The target is a CheW-like domain-containing protein from Gammaproteobacteria.

Target sequence: MRSMRRSEPGVQESQAWRLTLGEGVQAAVSERELVHLVETPALLTVPTCPYFCQWVLVWHERLLPTIDLAAWLQGAPTAHGDRTLAGIVAYQSAPDAMPDYGALLLTKIPERLRVTDDQACELPDHPGGWRELAWSCFRQGEATLPILDLPHLFSQGLPNR

Starting nanobody (VHH), numbered sequentially along the chain: EVQLLESGGGEVQPGGSLRLSCAASGFTISDYEISWYRQAPGKQREWVSYINELGFTFYAESVKGRFTISRDNAKNTLYLQMSSLRAEDTAVYYCAKLKVVISGISNGRTPYVWGQGTLVTVKP

Co-folded model of the target and the binder:
């Protein structure tokens, strides 16, 4: 387990995962939040769910809610015909609650990153909607990476766009 | 027969450390989600920490940074390393085997088998 503290003199250092949610759409989760990567996931379609969360993913005898965040950001289903990758994430809905699991559709294998507190930045204005998905953001070179609010995404739900 | 047996409890001064053990028999500990709970006198039993079958660990906020859950698969034993102990950590500590409960499109977990518990007392 990696905690948020290690680099004592003045800068907190953390590890994170860069997730590629779609073409040109990237975000981050903490190192502990990504627990598994599933290729060719077993997806079951859920009737009556919005276009960005139409599925549950079968994983280790669990049925996980599955979200296509790139679809949500563009306000329409993605044109991807090949759903070959999903990240299994863990989040705690309350400080003393056991974690729950969910799944995010991905288009590339996640990449590890080191992040420091001095990289913090404001959420991007484009595409719109990041305030609904992320609680913070950090810079990586010239790019910005929103940090996903997993409890919000999976517990409180996203509004239609 | 599935059994869990806790040990390692005792009295300790504030700031001290203890290591609790939970010996499992009748099943392979690494195949299941296993959790520590505790119950202080007059209070409801509360979740402390858990380890999933993939080895990922999670903690209640009240113990994060002070407690470490681990397992030794060769000994089929779960551990809870407690440090920086405080008076509010005084409780009977239980390990529990969890099972997945499927409800609609989400899953819960529920304690399924409990140990007998081991008492930890942190002196004032």
């Amino acid at each position: 387990m990696r905690s948020m503290r290690r680099s004592e003199p003045g800068v907190q250092e953390s590890q994170a995962w860069r997730l590629t949610l779609g073409e040109g759409v990237q975000a981050a989760v903490s190192e502990r939040e990504l627990v598994h990567l599933v290729e060719t996931p077993a997806l079951l379609t859920v009737p009556t769910c919005p276009y960005f969360c139409q599925w549950v993913l079968v994983w280790h005898e669990r049925l996980l809610p599955t979200i296509d965040l790139a679809a949500w950001l563009q306000g329409a289903p993605t044109a991807h015909g090949d759903r070959t990758l999903a990240g299994i994430v863990a989040y705690q809905s309350a400080p003393d609650a056991m974690p729950d699991y969910g799944a995010l559709l991905l288009t590339k294998i996640p990449e590890r990153l080191r992040v420091t507190d001095d990289q913090a930045c404001e959420l991007p204005d484009h595409p719109g909607g990041w305030r609904e998905l992320a609680w913070s953001c950090f810079r990586q070179g010239e790019a910005t990476l929103p940090i996903l609010d997993l409890p919000h995404l999976f517990s409180q739900g996203l509004p239609n766009r | 027969e599935v059994q869990l047996l806790e040990s390692g409890g005792g009295e300790v001064q504030p700031g001290g450390s203890l290591r609790l053990s939970c010996a499992a028999s009748g099943f392979t500990i690494s195949d299941y989600e296993i959790s520590w709970y505790r119950q202080a006198p007059g209070k409801q039993r509360e979740w402390v920490s858990y380890i999933n079958e993939l080895g990922f660990t999670f903690y209640a906020e009240s113990v994060k940074g002070r407690f470490t859950i681990s397992r030794d698969n060769a000994k089929n034993t779960l551990y809870l390393q407690m440090s920086s102990l405080r008076a509010e950590d005084t409780a009977v500590y239980y390990c529990a085997k969890l099972k997945v409960v499927i409800s609609g499109i989400s899953n819960g977990r529920t304690p399924y088998v409990w140990g007998q518990g081991t008492l930890v007392t942190v002196k004032p």

All structures and effects on binding below come from a structure prediction model, so they are plausible estimates rather than measurements.

## Round 1: Positions 58, 59 and 109

The starting nanobody, our first baseline, receives F58→Y, Y59→R and R109→Y, and predicted affinity falls sharply. In the baseline, F58 of CDR2 rests against target A90 and P99, and Y59 makes a backbone hydrogen bond to target Q92. In CDR3, R109 forms a salt bridge with target D100 and a hydrogen bond to the backbone of P99. Tyrosine cannot supply that charge, but the variant has no reliable binding pose, so the cause remains uncertain.

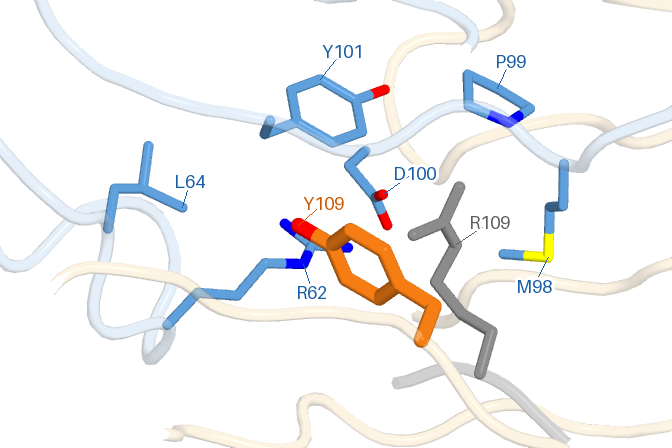
R109→Y, with the old side chain in gray, the new one in orange, and target residues including P99 and D100 in blue. The close-ups each come from a single predicted structure, whose polar contacts are dashed; the discussion ignores those that don't recur across predictions.

## Round 2: Positions 53 and 56

With E53→M and F56→R in CDR2, computed binding goes down. E53 pairs with target R62 in the baseline, while F56 covers target V35. Removing a charge partner and placing a charge beside a hydrophobic side chain could each be costly, though the variant cannot be placed well enough to tell.

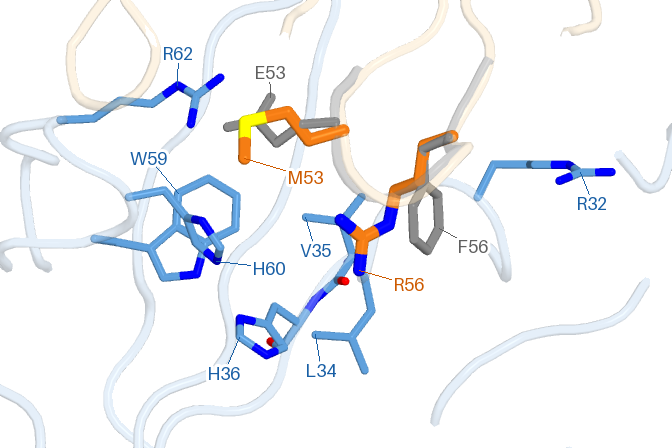
F56→R and E53→M, overlaid on the baseline pose near target V35 and R62.

## Round 3: Position 58

The single mutation F58→W raises predicted affinity. Tryptophan keeps the contacts with target A90 and P99 and also reaches V35 and Q92. Elsewhere, binder L98 now meets target M98. The larger ring system probably covers this largely nonpolar patch more completely. W58 enters the baseline.

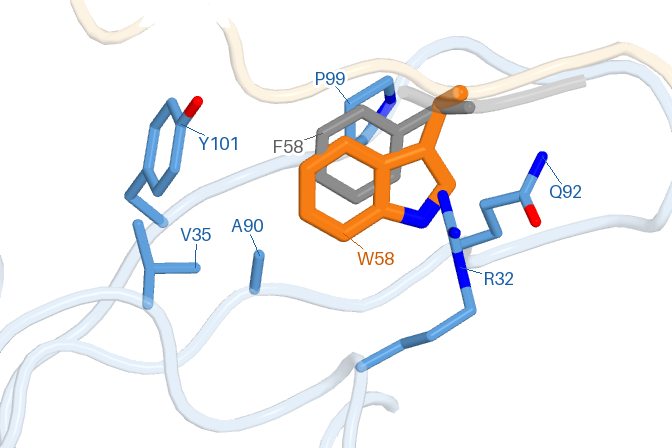
F58→W among target V35, A90, Q92 and P99.

## Round 4: Positions 59 and 107

Combining Y59→H with N107→V lowers predicted affinity. H59 only grazes target Q92, where Y59 made a backbone hydrogen bond. In CDR3, valine has no polar side chain to reproduce the hydrogen bond from N107 to the backbone of target L63, and binder I102 loses contact with L63 too. Either lost bond could contribute, and neither mutation is kept.

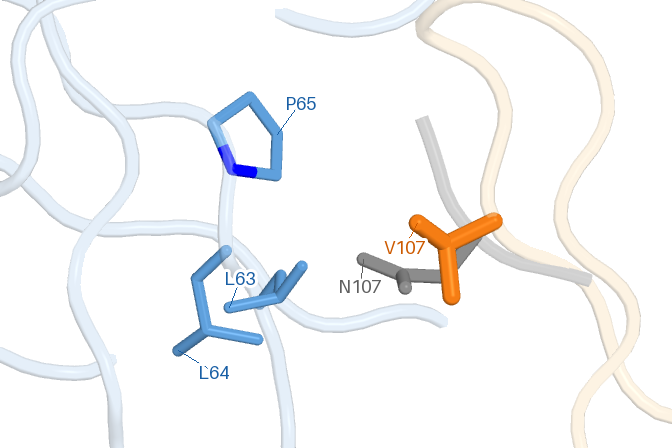
N107→V beside target L63, L64 and P65.

## Round 5: Positions 50 and 105

Next come Y50→F and I105→L, and computed binding goes up. Without its hydroxyl, CDR2 residue 50 gives up a hydrogen bond to target Y101, but it now lies against M98 as well as P99. Binder E33 picks up a hydrogen bond to Y101, perhaps compensating, and binder W58 reaches target R32. In CDR3, L105 touches target V46 just as isoleucine did. The gain cannot be assigned to either mutation alone, and both join the baseline.

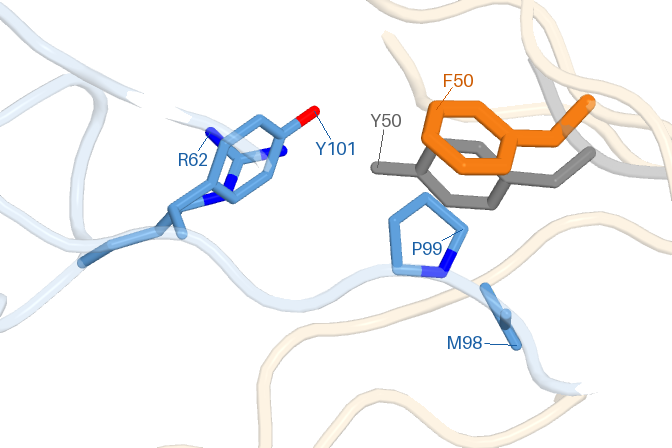
Y50→F next to target M98, P99 and Y101.

## Round 6: Position 109

On its own, R109→Q makes predicted affinity fall steeply. The baseline arginine lies along target M98 and Y101, bonds to the backbone of P99 and pairs with D100. Glutamine retains only the backbone hydrogen bond. In this setting, nothing appears to make up for the lost packing and charge pairing, and the baseline keeps R109.

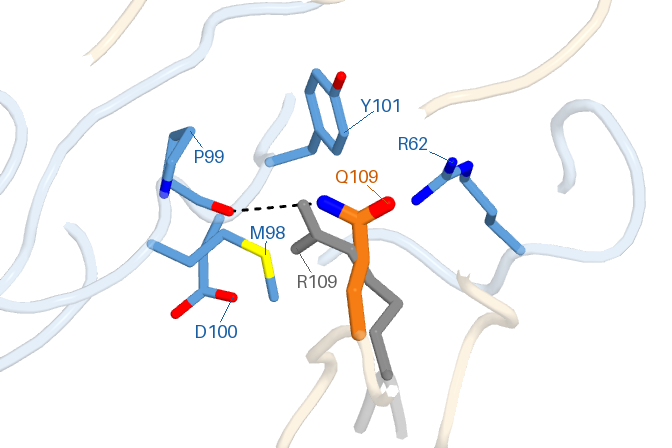
R109→Q beside target M98, P99, D100 and Y101.

## Round 7: Positions 100, 105 and 109

Three CDR3 mutations, V100→I, L105→F and R109→P, send computed binding far down. I100 still contacts target R62, and F105 sits on target V56 instead of V46. P109 touches only target M98, and binder W58 loses target R32. Proline is a plausible culprit because it cannot donate a hydrogen bond and constrains the backbone, but this round does not isolate it.

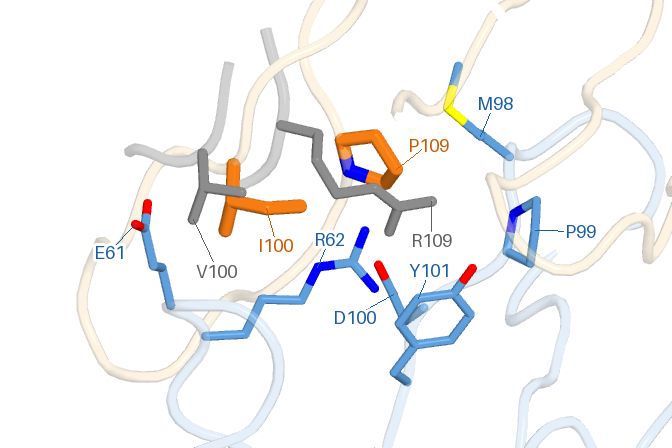
R109→P and V100→I, with target R62, M98, P99 and D100.

## Round 8: Positions 105 and 109

Predicted affinity falls a long way when L105→I accompanies R109→Q. Residue 105 stays against target V46, while Q109 merely brushes target M98, P99 and Y101 and has no salt bridge to D100. The result resembles round 6, suggesting that the weakened contacts at 109 account for much of the loss.

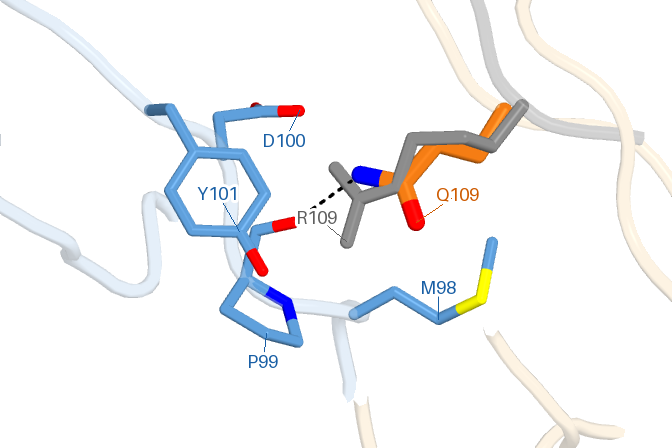
R109→Q near the target stretch from M98 to Y101.

## Round 9: Positions 35, 54 and 100

The set S35→G, L54→Y and V100→P brings a large fall in predicted affinity. In the baseline, S35 of CDR1 hardly reaches target M98, L54 of CDR2 nestles against target H36, W59 and H60, and V100 leans on target R62. Tyrosine may crowd the leucine's site, and glycine and proline both alter backbone flexibility. With no dependable pose for the variant, these remain conjectures.

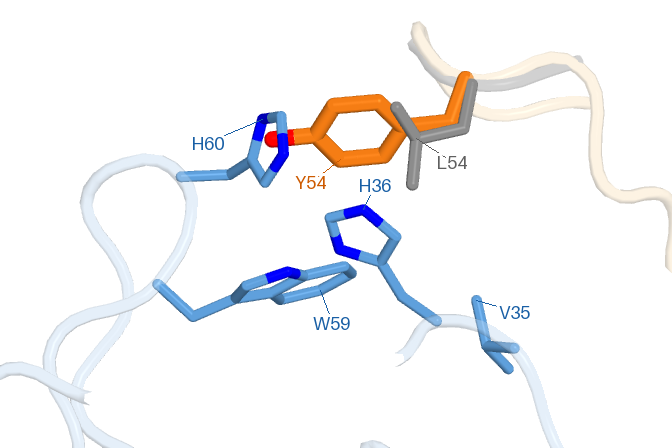
L54→Y, superimposed on the baseline pose near target H36, W59 and H60.

## Round 10: Positions 35, 100 and 105

Computed binding goes down markedly with S35→M, V100→P and L105→F. Each new side chain finds target partners: M35 meets M98, P100 meets E61 and R62, and F105 spans V46 and V56. Elsewhere, however, binder L54 loses target H60, binder W58 loses target R32 and Q92, and binder R109 comes close to the like charge of target R62. The local additions seem to be outweighed by disturbance across the interface.

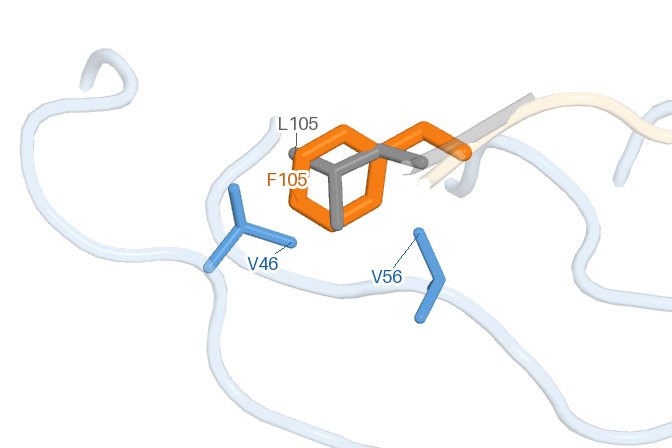
L105→F with target V46 and V56.

## Round 11: Position 100

Tested alone, V100→I leaves predicted affinity essentially unchanged. Both branched side chains rest against target R62, and the extra carbon finds no new partner. This suggests that the loss in round 7 stems mainly from the other mutations there. V100 stays in the baseline.

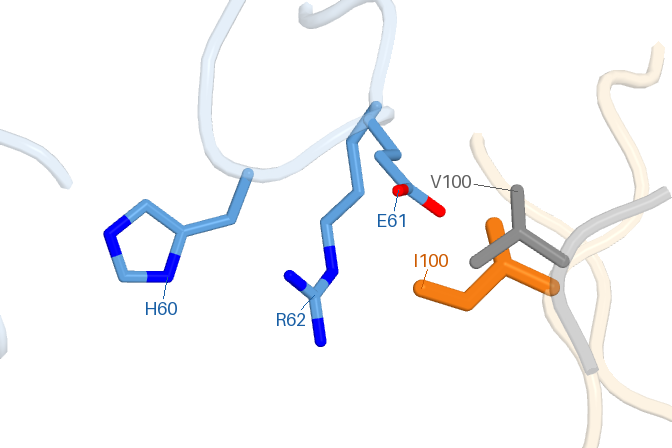
V100→I near target H60, E61 and R62.

## Round 12: Positions 50, 53 and 54

After F50→Y, E53→N and L54→K in CDR2, computed binding goes down heavily. Asparagine removes the charge that pairs with target R62, and lysine brings a charge to where leucine meets the rings of target H36, W59 and H60. Tyrosine at 50 was accommodated in earlier baselines, so the other two are likelier causes, although no trustworthy pose is available to check.

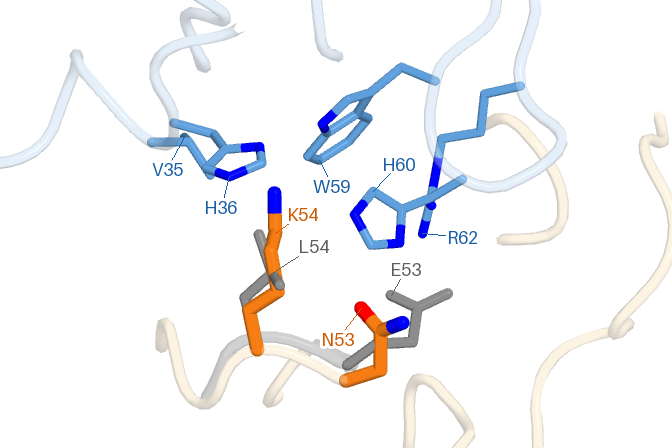
L54→K and E53→N, overlaid on the baseline pose beside target H36, W59, H60 and R62.

## Round 13: Positions 54 and 109

Pairing L54→F with R109→E causes predicted affinity to fall sharply. Glutamate reverses the charge facing target D100, which could turn attraction into repulsion. Phenylalanine may also fit less well than leucine beside target W59. The variant's placement is too uncertain to distinguish these explanations.

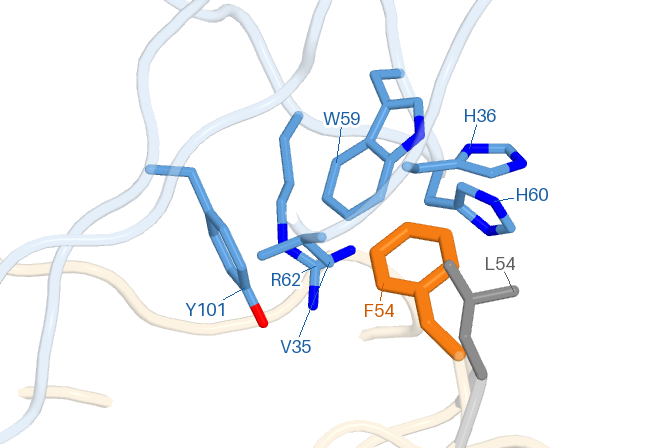
L54→F, superimposed on the baseline pose by target H36, W59 and H60.

## Round 14: Position 109

With R109→T alone, computed binding goes down by a wide margin. Threonine scarcely reaches target M98 and makes none of arginine's contacts with P99, D100 or Y101. Binder L54 also loses target H60. The side chain is probably too short to span the gap, and the baseline stands.

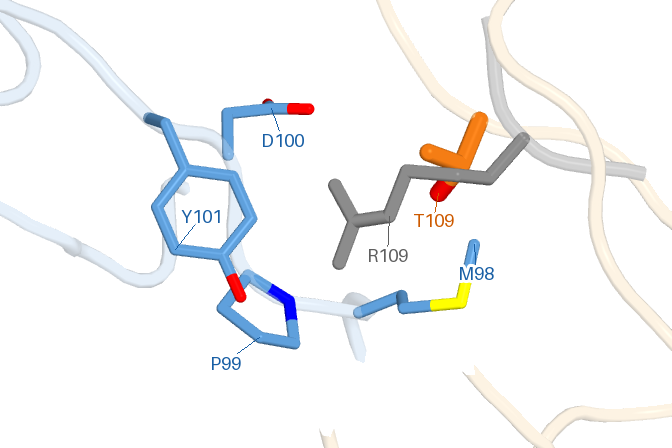
R109→T facing target M98, P99, D100 and Y101.

## Round 15: Positions 34, 50 and 109

When I34→M, F50→Y and R109→Q are made together, predicted affinity rises. Q109 lacks the salt bridge to target D100, but it keeps the M98 contact and the P99 backbone bond and adds a hydrogen bond to target R62. Y50 bonds to target Y101 again while still covering M98 and P99. Binder N107 gains a hydrogen bond to R62, and binder W58 reaches target Y91. In exchange, binder E33 loses its bond to Y101 and binder E53 its salt bridge with R62.

Residue 34 in CDR1 has no consistent target contact before or after, so any effect it has is presumably indirect. Since R109→Q alone is strongly unfavorable in round 6, its value appears to depend on M34, Y50 or both. All three mutations are carried forward.

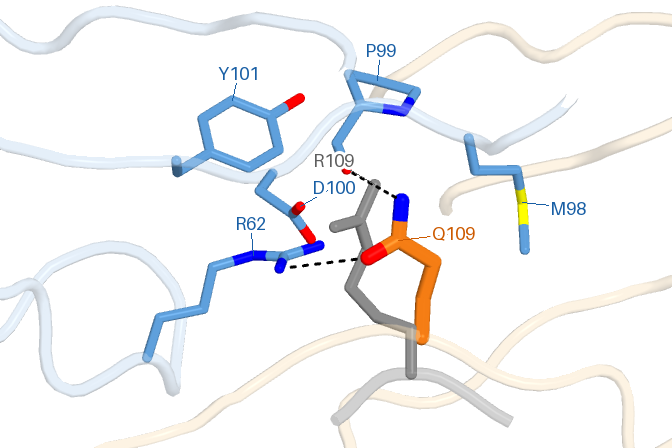
R109→Q among target R62, M98, P99 and D100.

## The resulting design

The best design overall comes from round 15, with predicted affinity far above that of the start. It carries I34→M, F58→W, I105→L and R109→Q, with position 50 back at tyrosine.

Final sequence: EVQLLESGGGEVQPGGSLRLSCAASGFTISDYEMSWYRQAPGKQREWVSYINELGFTWYAESVKGRFTISRDNAKNTLYLQMSSLRAEDTAVYYCAKLKVVISGLSNGQTPYVWGQGTLVTVKP

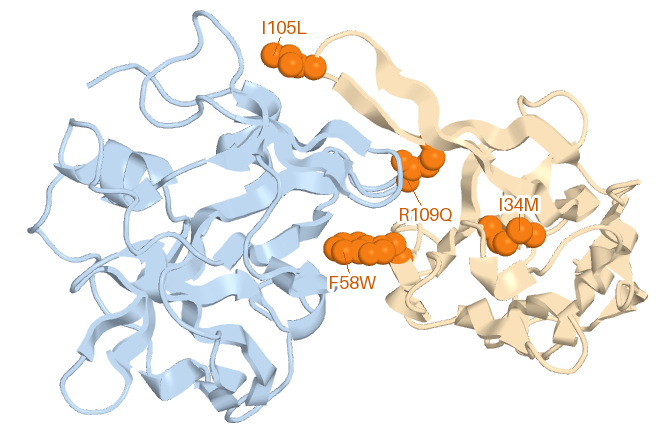
The whole final complex, with the target in pale blue, the binder in pale orange and the side chains that differ from the start as orange spheres.

Against this target, the predictions favor broad coverage of the stretch from A90 to Y101. The best-supported choice is tryptophan at binder position 58, over target A90, Q92 and P99. An aromatic ring at binder position 50 covers target M98 and P99, while framework residues W47, A60 and E61 hold the target loop around D96. Nonpolar binder side chains suit the remaining patches: leucine at 54 against target H36, W59 and H60, phenylalanine at 56 against V35, valine or isoleucine at 100 against R62, and leucine at 105 against V46.

The predictions also favor polar partners for target R62 and exposed backbone groups, supplied by binder E33 and N107 and by a long hydrogen-bond donor at 109. Arginine serves there, as does glutamine when accompanied by M34 and Y50. They disfavor threonine at 109, or glutamine there without that support. Less certainly, because these mutations appear only in combinations, they disfavor proline at 100 or 109, negative charge at 109, aromatic or positively charged residues at 54, arginine at 56 and valine at 107.